Side-chain changes in a nanobody designed against an Enterobacter fimbrial protein

The nanobody covers a patch of strands and loops on a fimbrial protein from Enterobacter quasiroggenkampii. This surface combines exposed hydrophobic side chains, a small polar loop and a pair of acidic residues. All structures and binding changes described here come from computation, not laboratory measurement.

Target sequence: MASSCEVDTGSEDQKVKIGTFSGKDFPSVGSTSSFKAMNINLSKCYGKLTTVQVKFSGMVDADNPALLAITDTGVDGTLASGVGVELLDNSGKSIAFNSGIPQTLELDEGNNTLSFLLRYKSTRFPVMPGEASAVMYFDLTYQ

Starting nanobody sequence: DVQLQASGGGSVQAGGSLRLSCVASQNIFRFYVVGWYRQVPGSQRERVALIVLETINYAGSVEGRFTISRDNAKNSIYLQMNNLKPEDSAVYYCRAVNDGNYWGQGTQVTVSS

Backbone model:
Amino acid sequence: MASSCEVDTGSEDQKVKIGTFSGKDFPSVGSTSSFKAMNINLSKCYGKLTTVQVKFSGMVDADNPALLAITDTGVDGTLASGVGVELLDNSGKSIAFNSGIPQTLELDEGNNTLSFLLRYKSTRFPVMPGEASAVMYFDLTYQ
Amino acid sequence: DVQLQASGGGSVQAGGSLRLSCVASQNIFRFYVVGWYRQVPGSQRERVALIVLETINYAGSVEGRFTISRDNAKNSIYLQMNNLKPEDSAVYYCRAVNDGNYWGQGTQVTVSS
Repeated sequence: MASSCEVDTGSEDQKVKIGTFSGKDFPSVGSTSSFKAMNINLSKCYGKLTTVQVKFSGMVDADNPALLAITDTGVDGTLASGVGVELLDNSGKSIAFNSGIPQTLELDEGNNTLSFLLRYKSTRFPVMPGEASAVMYFDLTYQ
Repeated sequence: DVQLQASGGGSVQAGGSLRLSCVASQNIFRFYVVGWYRQVPGSQRERVALIVLETINYAGSVEGRFTISRDNAKNSIYLQMNNLKPEDSAVYYCRAVNDGNYWGQGTQVTVSS
């Protein structure tokens, strides 16, 4: 039985950019940026599915493994340092990477949007601005 | 401390409309998730409609019939419920999330066939 959804093309990119930031936005370790939405769009959710379990993985920050590490994208500019990317659920609770513990979300027939929140969080002081992208992966298990 | 007060519930015939309101004790623009949930006795509380930053999510069972909105000037979150069905009968709770996670007391909606 092919009980699953299609992951929309717009959700295939897992490269994360939250926006620009200033070192003044991070006056101490643990300071956070504004939130940015991160959505996973699913379509054709048929076969009496009621929930999906989502697991997130990626390279985590060396100083705070709860955060996704900023990825070096090559020689196009100076890489930001002293920040990682925090992923949160809709209750404002931090989501662990590489933990094997799923997030369980409700599914409706047809189209679904799984909504999460992202922000930068500082891991060192001072934060050095620069290119700030991260890569995350997700695995879906339908139920 | 933030308090949410839901109102606007009541009894209505199937096909009718109700508008729920939820008033917050503080500015709601500070909340990055706001929305409505509902619960029937013996079941878990289920999502009805959420505003996650700029993204609106509806449960499939209410999409096209319900409209969530917020009015930051009035510190209020609304749920316009049209074409109501008996299966929409529940206690409706508003929710707001920032550093804290806050719930209203609930307002009863009863839809008779």

Numbering is sequential along each chain and follows no antibody scheme. The binder's Y32, V52 and L53 cover the hydrophobic area around target F35 and L117. Its V33, R95 and V97 meet the target's N90–G92 loop, while its framework R47 forms salt bridges with target E106 and D108.

Round 1 makes L53Q and N57D in CDR2, where L53 lies against target F35, K36, A37 and L117, and N57 hydrogen-bonds to target S115. If both are made, predicted binding is far poorer, and the starting design stays. No reliable pose emerges. A polar amide may suit the hydrophobic patch badly, but the new negative charge could also be responsible.

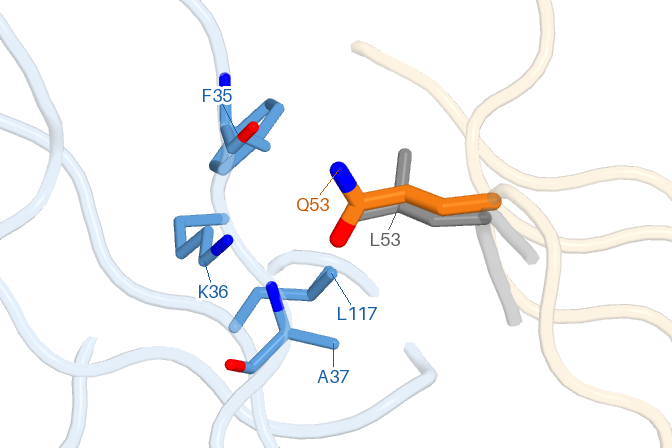
L53Q laid onto the earlier pose, with the old side chain gray, the new one orange and target F35, K36, A37 and L117 blue. Here and below, any dashes link polar atoms that lie close in one sampled model; the text goes by what most predictions agree on, which may be fewer bonds.

Round 2 combines V52I in CDR2 with N101V in CDR3. V52 rests on target S115 and L117, while N101 only grazes target S91. The pair makes for a better predicted binder and is carried forward. I52 keeps the same partners and V101 now sits against S91, so closer packing is a plausible reason, though neither mutation is tested alone.

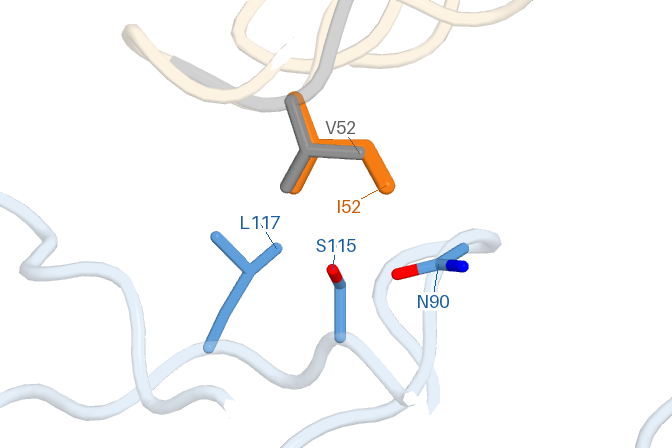
V52I with target N90, S115 and L117.

Round 3 tries L53Y, at the leucine covering the target's F35 patch, and V101W, at the valine against target S91. Under this variant, interaction is expected to be strongly disfavoured, and both mutations are dropped. The binder cannot be placed with confidence. One or both aromatic rings may be too large for the space.

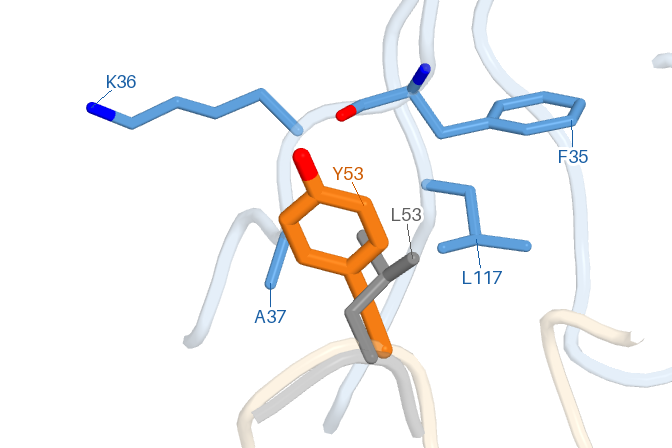
L53Y laid onto the earlier pose, with target F35, K36, A37 and L117.

Round 4 introduces F29S and R30S in CDR1, where neither original residue has a steady contact with the target. The modelled interaction gains strength over the running best, and both serines are kept. They make no lasting contact either, so the interface contacts do not explain the gain.

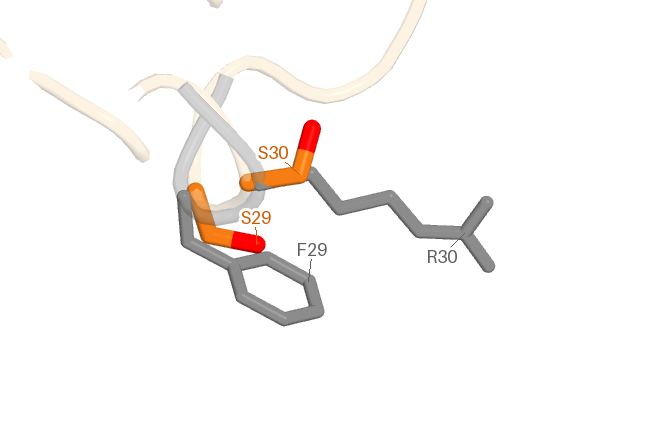
F29S and R30S, with no target residue near enough to draw.

Round 5 pairs L53M, on the target's F35 patch, with R95W in CDR3, where the arginine hydrogen-bonds to target S91. With these mutations, computed binding is much poorer, and neither is retained. The pose is uncertain. Loss of the hydrogen bond or of leucine's branched shape could each contribute.

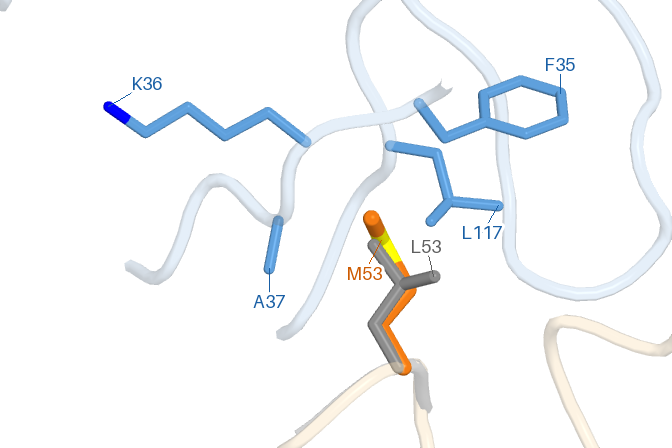
L53M laid onto the earlier pose, with target F35, K36, A37 and L117.

Round 6 restores two starting residues through S29F and V101N. S29 has no steady partner, whereas V101 lies against target S91. The reversions make for a far worse predicted binder and are discarded. F29 still lacks a steady contact, and N101 only brushes S91. This suggests that S29, V101 or both matter, although only position 101 shows a change in contact.

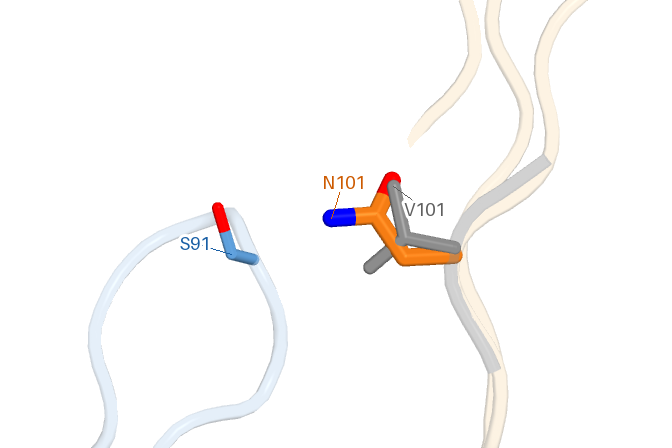
V101N with target S91.

Round 7 makes Y58F in CDR2 and V97H in CDR3. Y58 lightly touches target D108, and V97 rests on target S91. Interaction is predicted to be heavily disfavoured under this variant, so the running best stands. No dependable pose is found. Histidine may crowd the polar loop, or the tyrosine hydroxyl may matter more than its light contact suggests.

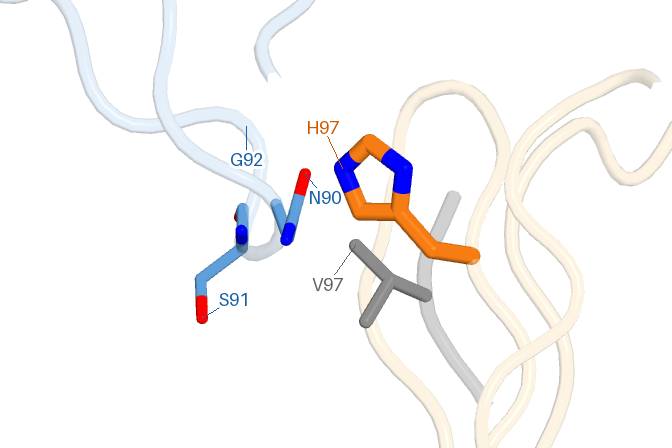
V97H with target N90, S91 and G92.

Round 8 combines Y32F in CDR1 with R95T. Y32 lies across target F35, G92 and L117, and R95 donates a hydrogen bond to target S91. The modelled interaction loses much of its strength, and the variant is set aside. F32 keeps the tyrosine's partners, but T95 has no steady contact. That points toward the shortened side chain at 95, without excluding a role for the lost hydroxyl at 32.

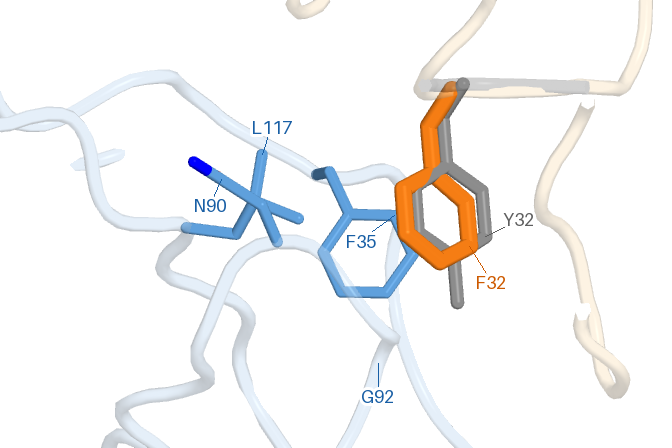
Y32F with target F35, N90, G92 and L117.

Round 9 tests R95W alone, again replacing the arginine bonded to target S91. If this mutation is made, predicted binding is far poorer, so arginine stays. W95 leans on S91 without the hydrogen bond, suggesting that bulk cannot replace a well-placed polar group at this loop. R95W could therefore account for round 5, which leaves the effect of L53M unknown.

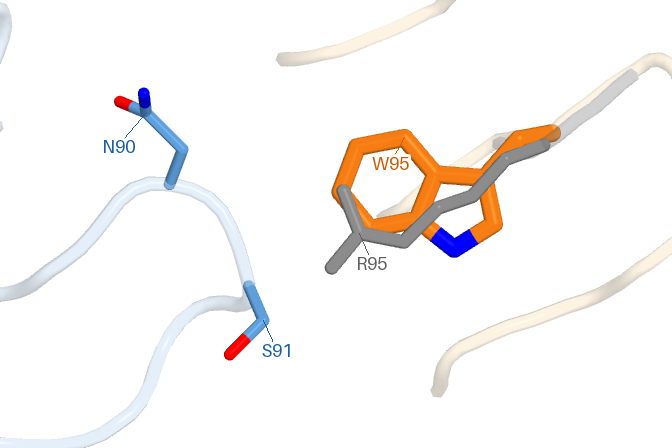
R95W with target N90 and S91.

Round 10 introduces V33I in CDR1 and L50P in CDR2. V33 sits against target N90, which L50 only skims. The pair makes for an essentially unchanged binder in the prediction and is not adopted. I33 reaches target L117 as well as N90, while P50 has no steady contact. A small gain may offset a small loss, or both mutations may be nearly neutral.

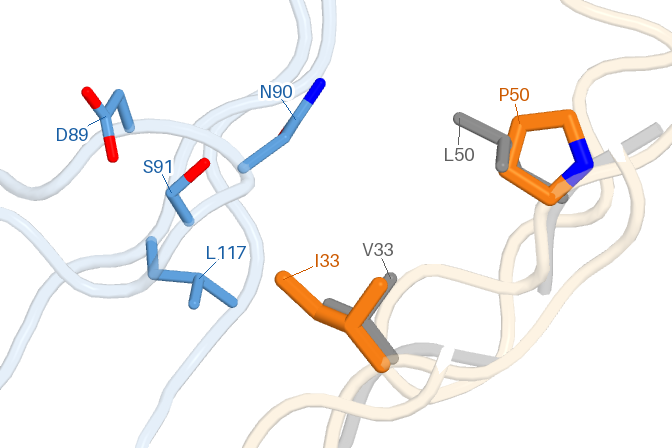
V33I and L50P with target D89, N90, S91 and L117.

Round 11 makes L50Y alone, at the leucine that skims target N90. Under this variant, interaction is expected to be favoured, and it becomes the running best. Y50 lightly touches both N90 and S115 of the target. Its ring and hydroxyl may fit this polar margin better, although such faint contacts explain the gain only in part.

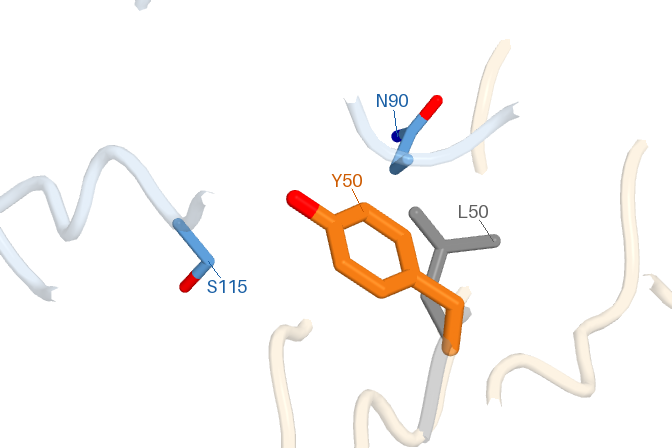
L50Y with target N90 and S115.

Round 12 follows with Y50W, replacing the tyrosine beside target N90 and S115. The computed interaction loses a great deal of strength against the running best, and tyrosine is kept. W50 has no steady contact, binder R47 loses its salt bridges to target E106 and D108, and binder N57 loses a hydrogen bond that by this stage goes to the backbone of target T113. The larger indole probably shifts the binder enough to disturb these polar contacts.

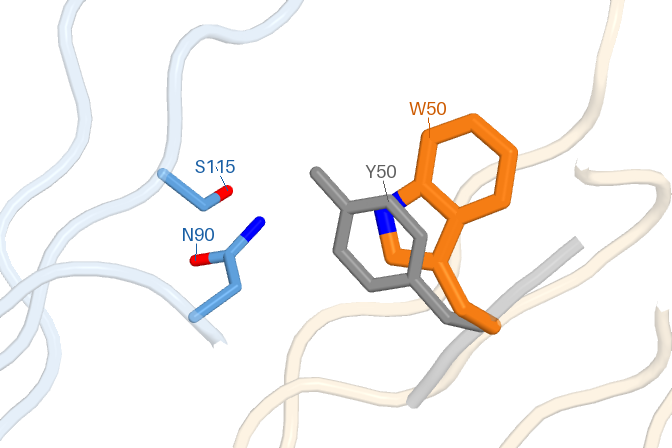
Y50W with target N90 and S115.

Round 13 pairs Y32S with T55Q in CDR2. Y32 covers target F35, G92 and L117, and T55 hydrogen-bonds to target N39. If both are made, binding is expected to be much poorer, and neither is carried forward. The variant has no trustworthy pose. Serine would leave the ring's space empty, and glutamine may be too long for the bond to N39, but their effects cannot be separated.

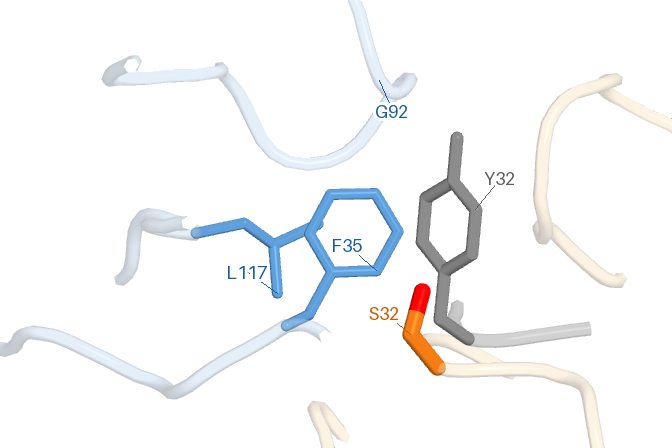
Y32S with target F35, G92 and L117.

Round 14 reverses a charge with R95E. In the running best, R95 hydrogen-bonds to target S91 and the backbone of target N90. The mutation makes for a far worse predicted binder and is rejected. E95 has no steady contact, binder V33 leaves N90, binder R47 trades its salt bridges for hydrogen bonds to N90, and binder Y32 picks up target L88. Glutamate cannot donate arginine's hydrogen bonds, and the interface appears to slip as a result.

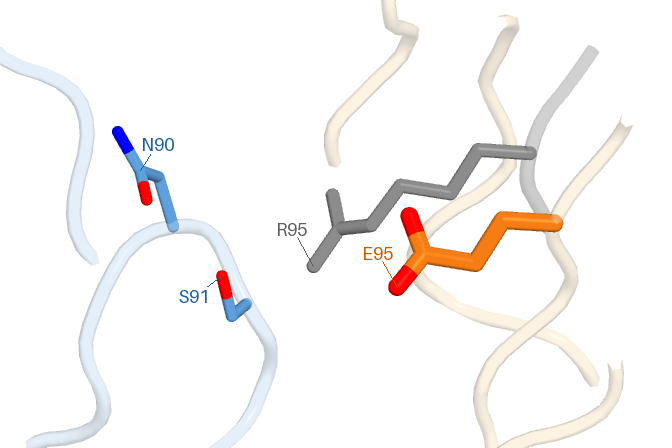
R95E with target N90 and S91.

Round 15 combines Y32M and L53F, at two residues that share target F35 and L117. Modelled interaction is strongly disfavoured under this variant, and the running best is unchanged. M32 retains F35 and L117 but loses target G92, while F53 keeps all the leucine's partners. Binder T55 gains contact with target T113, and binder I52 loses one it has acquired with target N90. The patch seems to need particular shapes as well as hydrophobicity, though either mutation could be the cause.

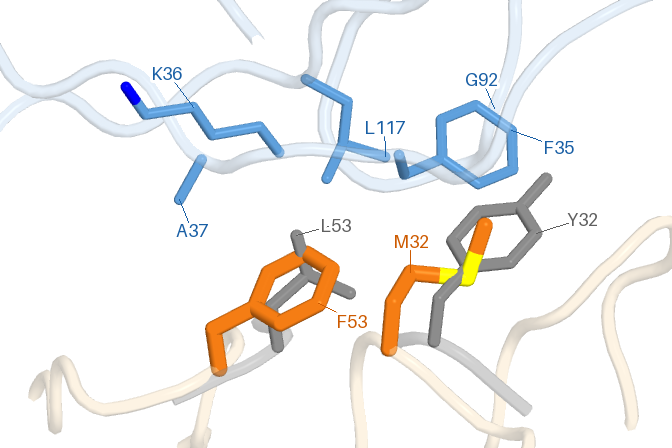
L53F and Y32M with target F35, K36, A37, G92 and L117.

Round 16 makes the reversions Y50L and I52V. Y50 grazes target N90 and S115, and I52 rests on target N90, S115 and L117. The predicted interaction loses strength against the running best, so Y50 and I52 remain. L50 no longer reaches S115, and V52 no longer reaches N90. The larger pair probably fills this region better, in agreement with rounds 2 and 11.

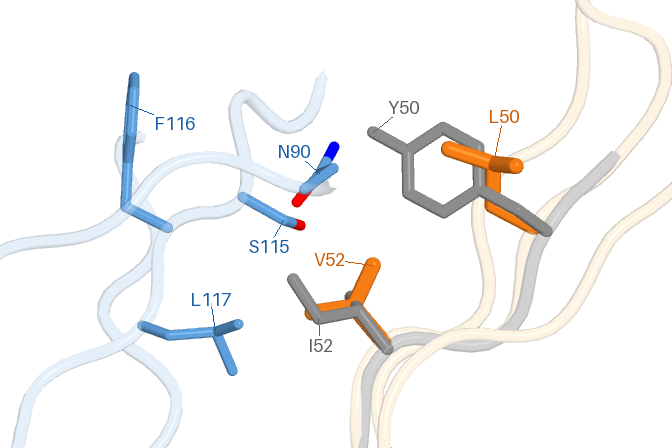
I52V and Y50L with target N90, S115, F116 and L117.

Round 17 tries Y32K and N57F. Y32 lies on target F35, G92 and L117, and N57 bonds to the backbone of target T113. With both mutations, computed binding is far poorer, and they are dropped. No confident placement results. Lysine would bring a charge to a hydrophobic surface, and a phenylalanine side chain cannot make the hydrogen bond, so either may be responsible.

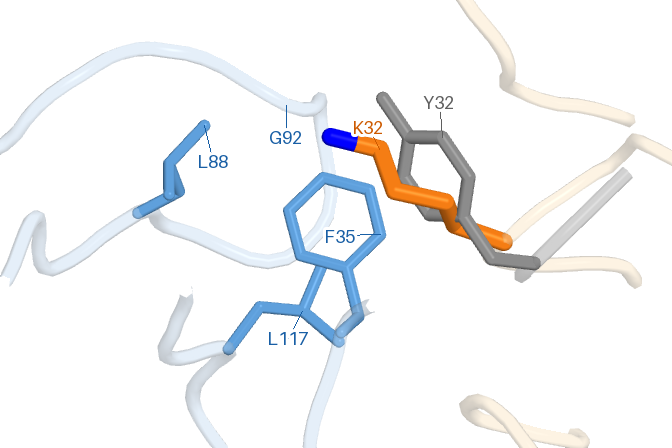
Y32K laid onto the earlier pose, with target F35, L88, G92 and L117.

The best design overall is that of round 11, carrying F29S, R30S, L50Y, V52I and N101V. It is predicted to bind far better than the starting nanobody, and its interface is modelled with confidence.

Final nanobody sequence: DVQLQASGGGSVQAGGSLRLSCVASQNISSFYVVGWYRQVPGSQRERVAYIILETINYAGSVEGRFTISRDNAKNSIYLQMNNLKPEDSAVYYCRAVNDGVYWGQGTQVTVSS

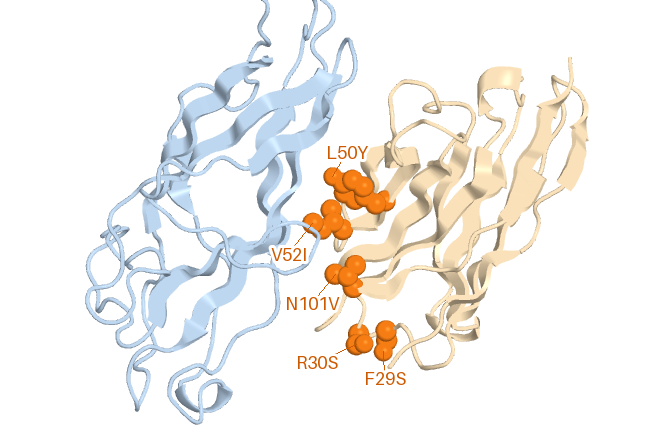
The final complex, with the target pale blue, the binder pale orange and the side chains that differ from the start as orange spheres.

The predictions favour a binder that covers the target's F35 and L117 patch with an aromatic residue at 32 and branched aliphatic residues at 52 and 53, here tyrosine, isoleucine and leucine. At the target's N90–G92 loop they favour a long hydrogen-bond donor, R95, with compact valines at 33, 97 and 101. The best design also keeps binder R47 paired with target E106 and D108, and hydrogen bonds from binder T55, N57 and the G60 backbone to target N39, the T113 backbone and D108, respectively. Tyrosine is the preferred residue among those tried at 50, and serines at 29 and 30 are favoured together for reasons the contacts do not reveal.

The clearest changes to avoid, each tested alone, are tryptophan or glutamate at 95 and tryptophan at 50. Every variant that replaces Y32 or L53 is also predicted to bind far worse, but each carries a second mutation, so the case for keeping those two residues is less direct.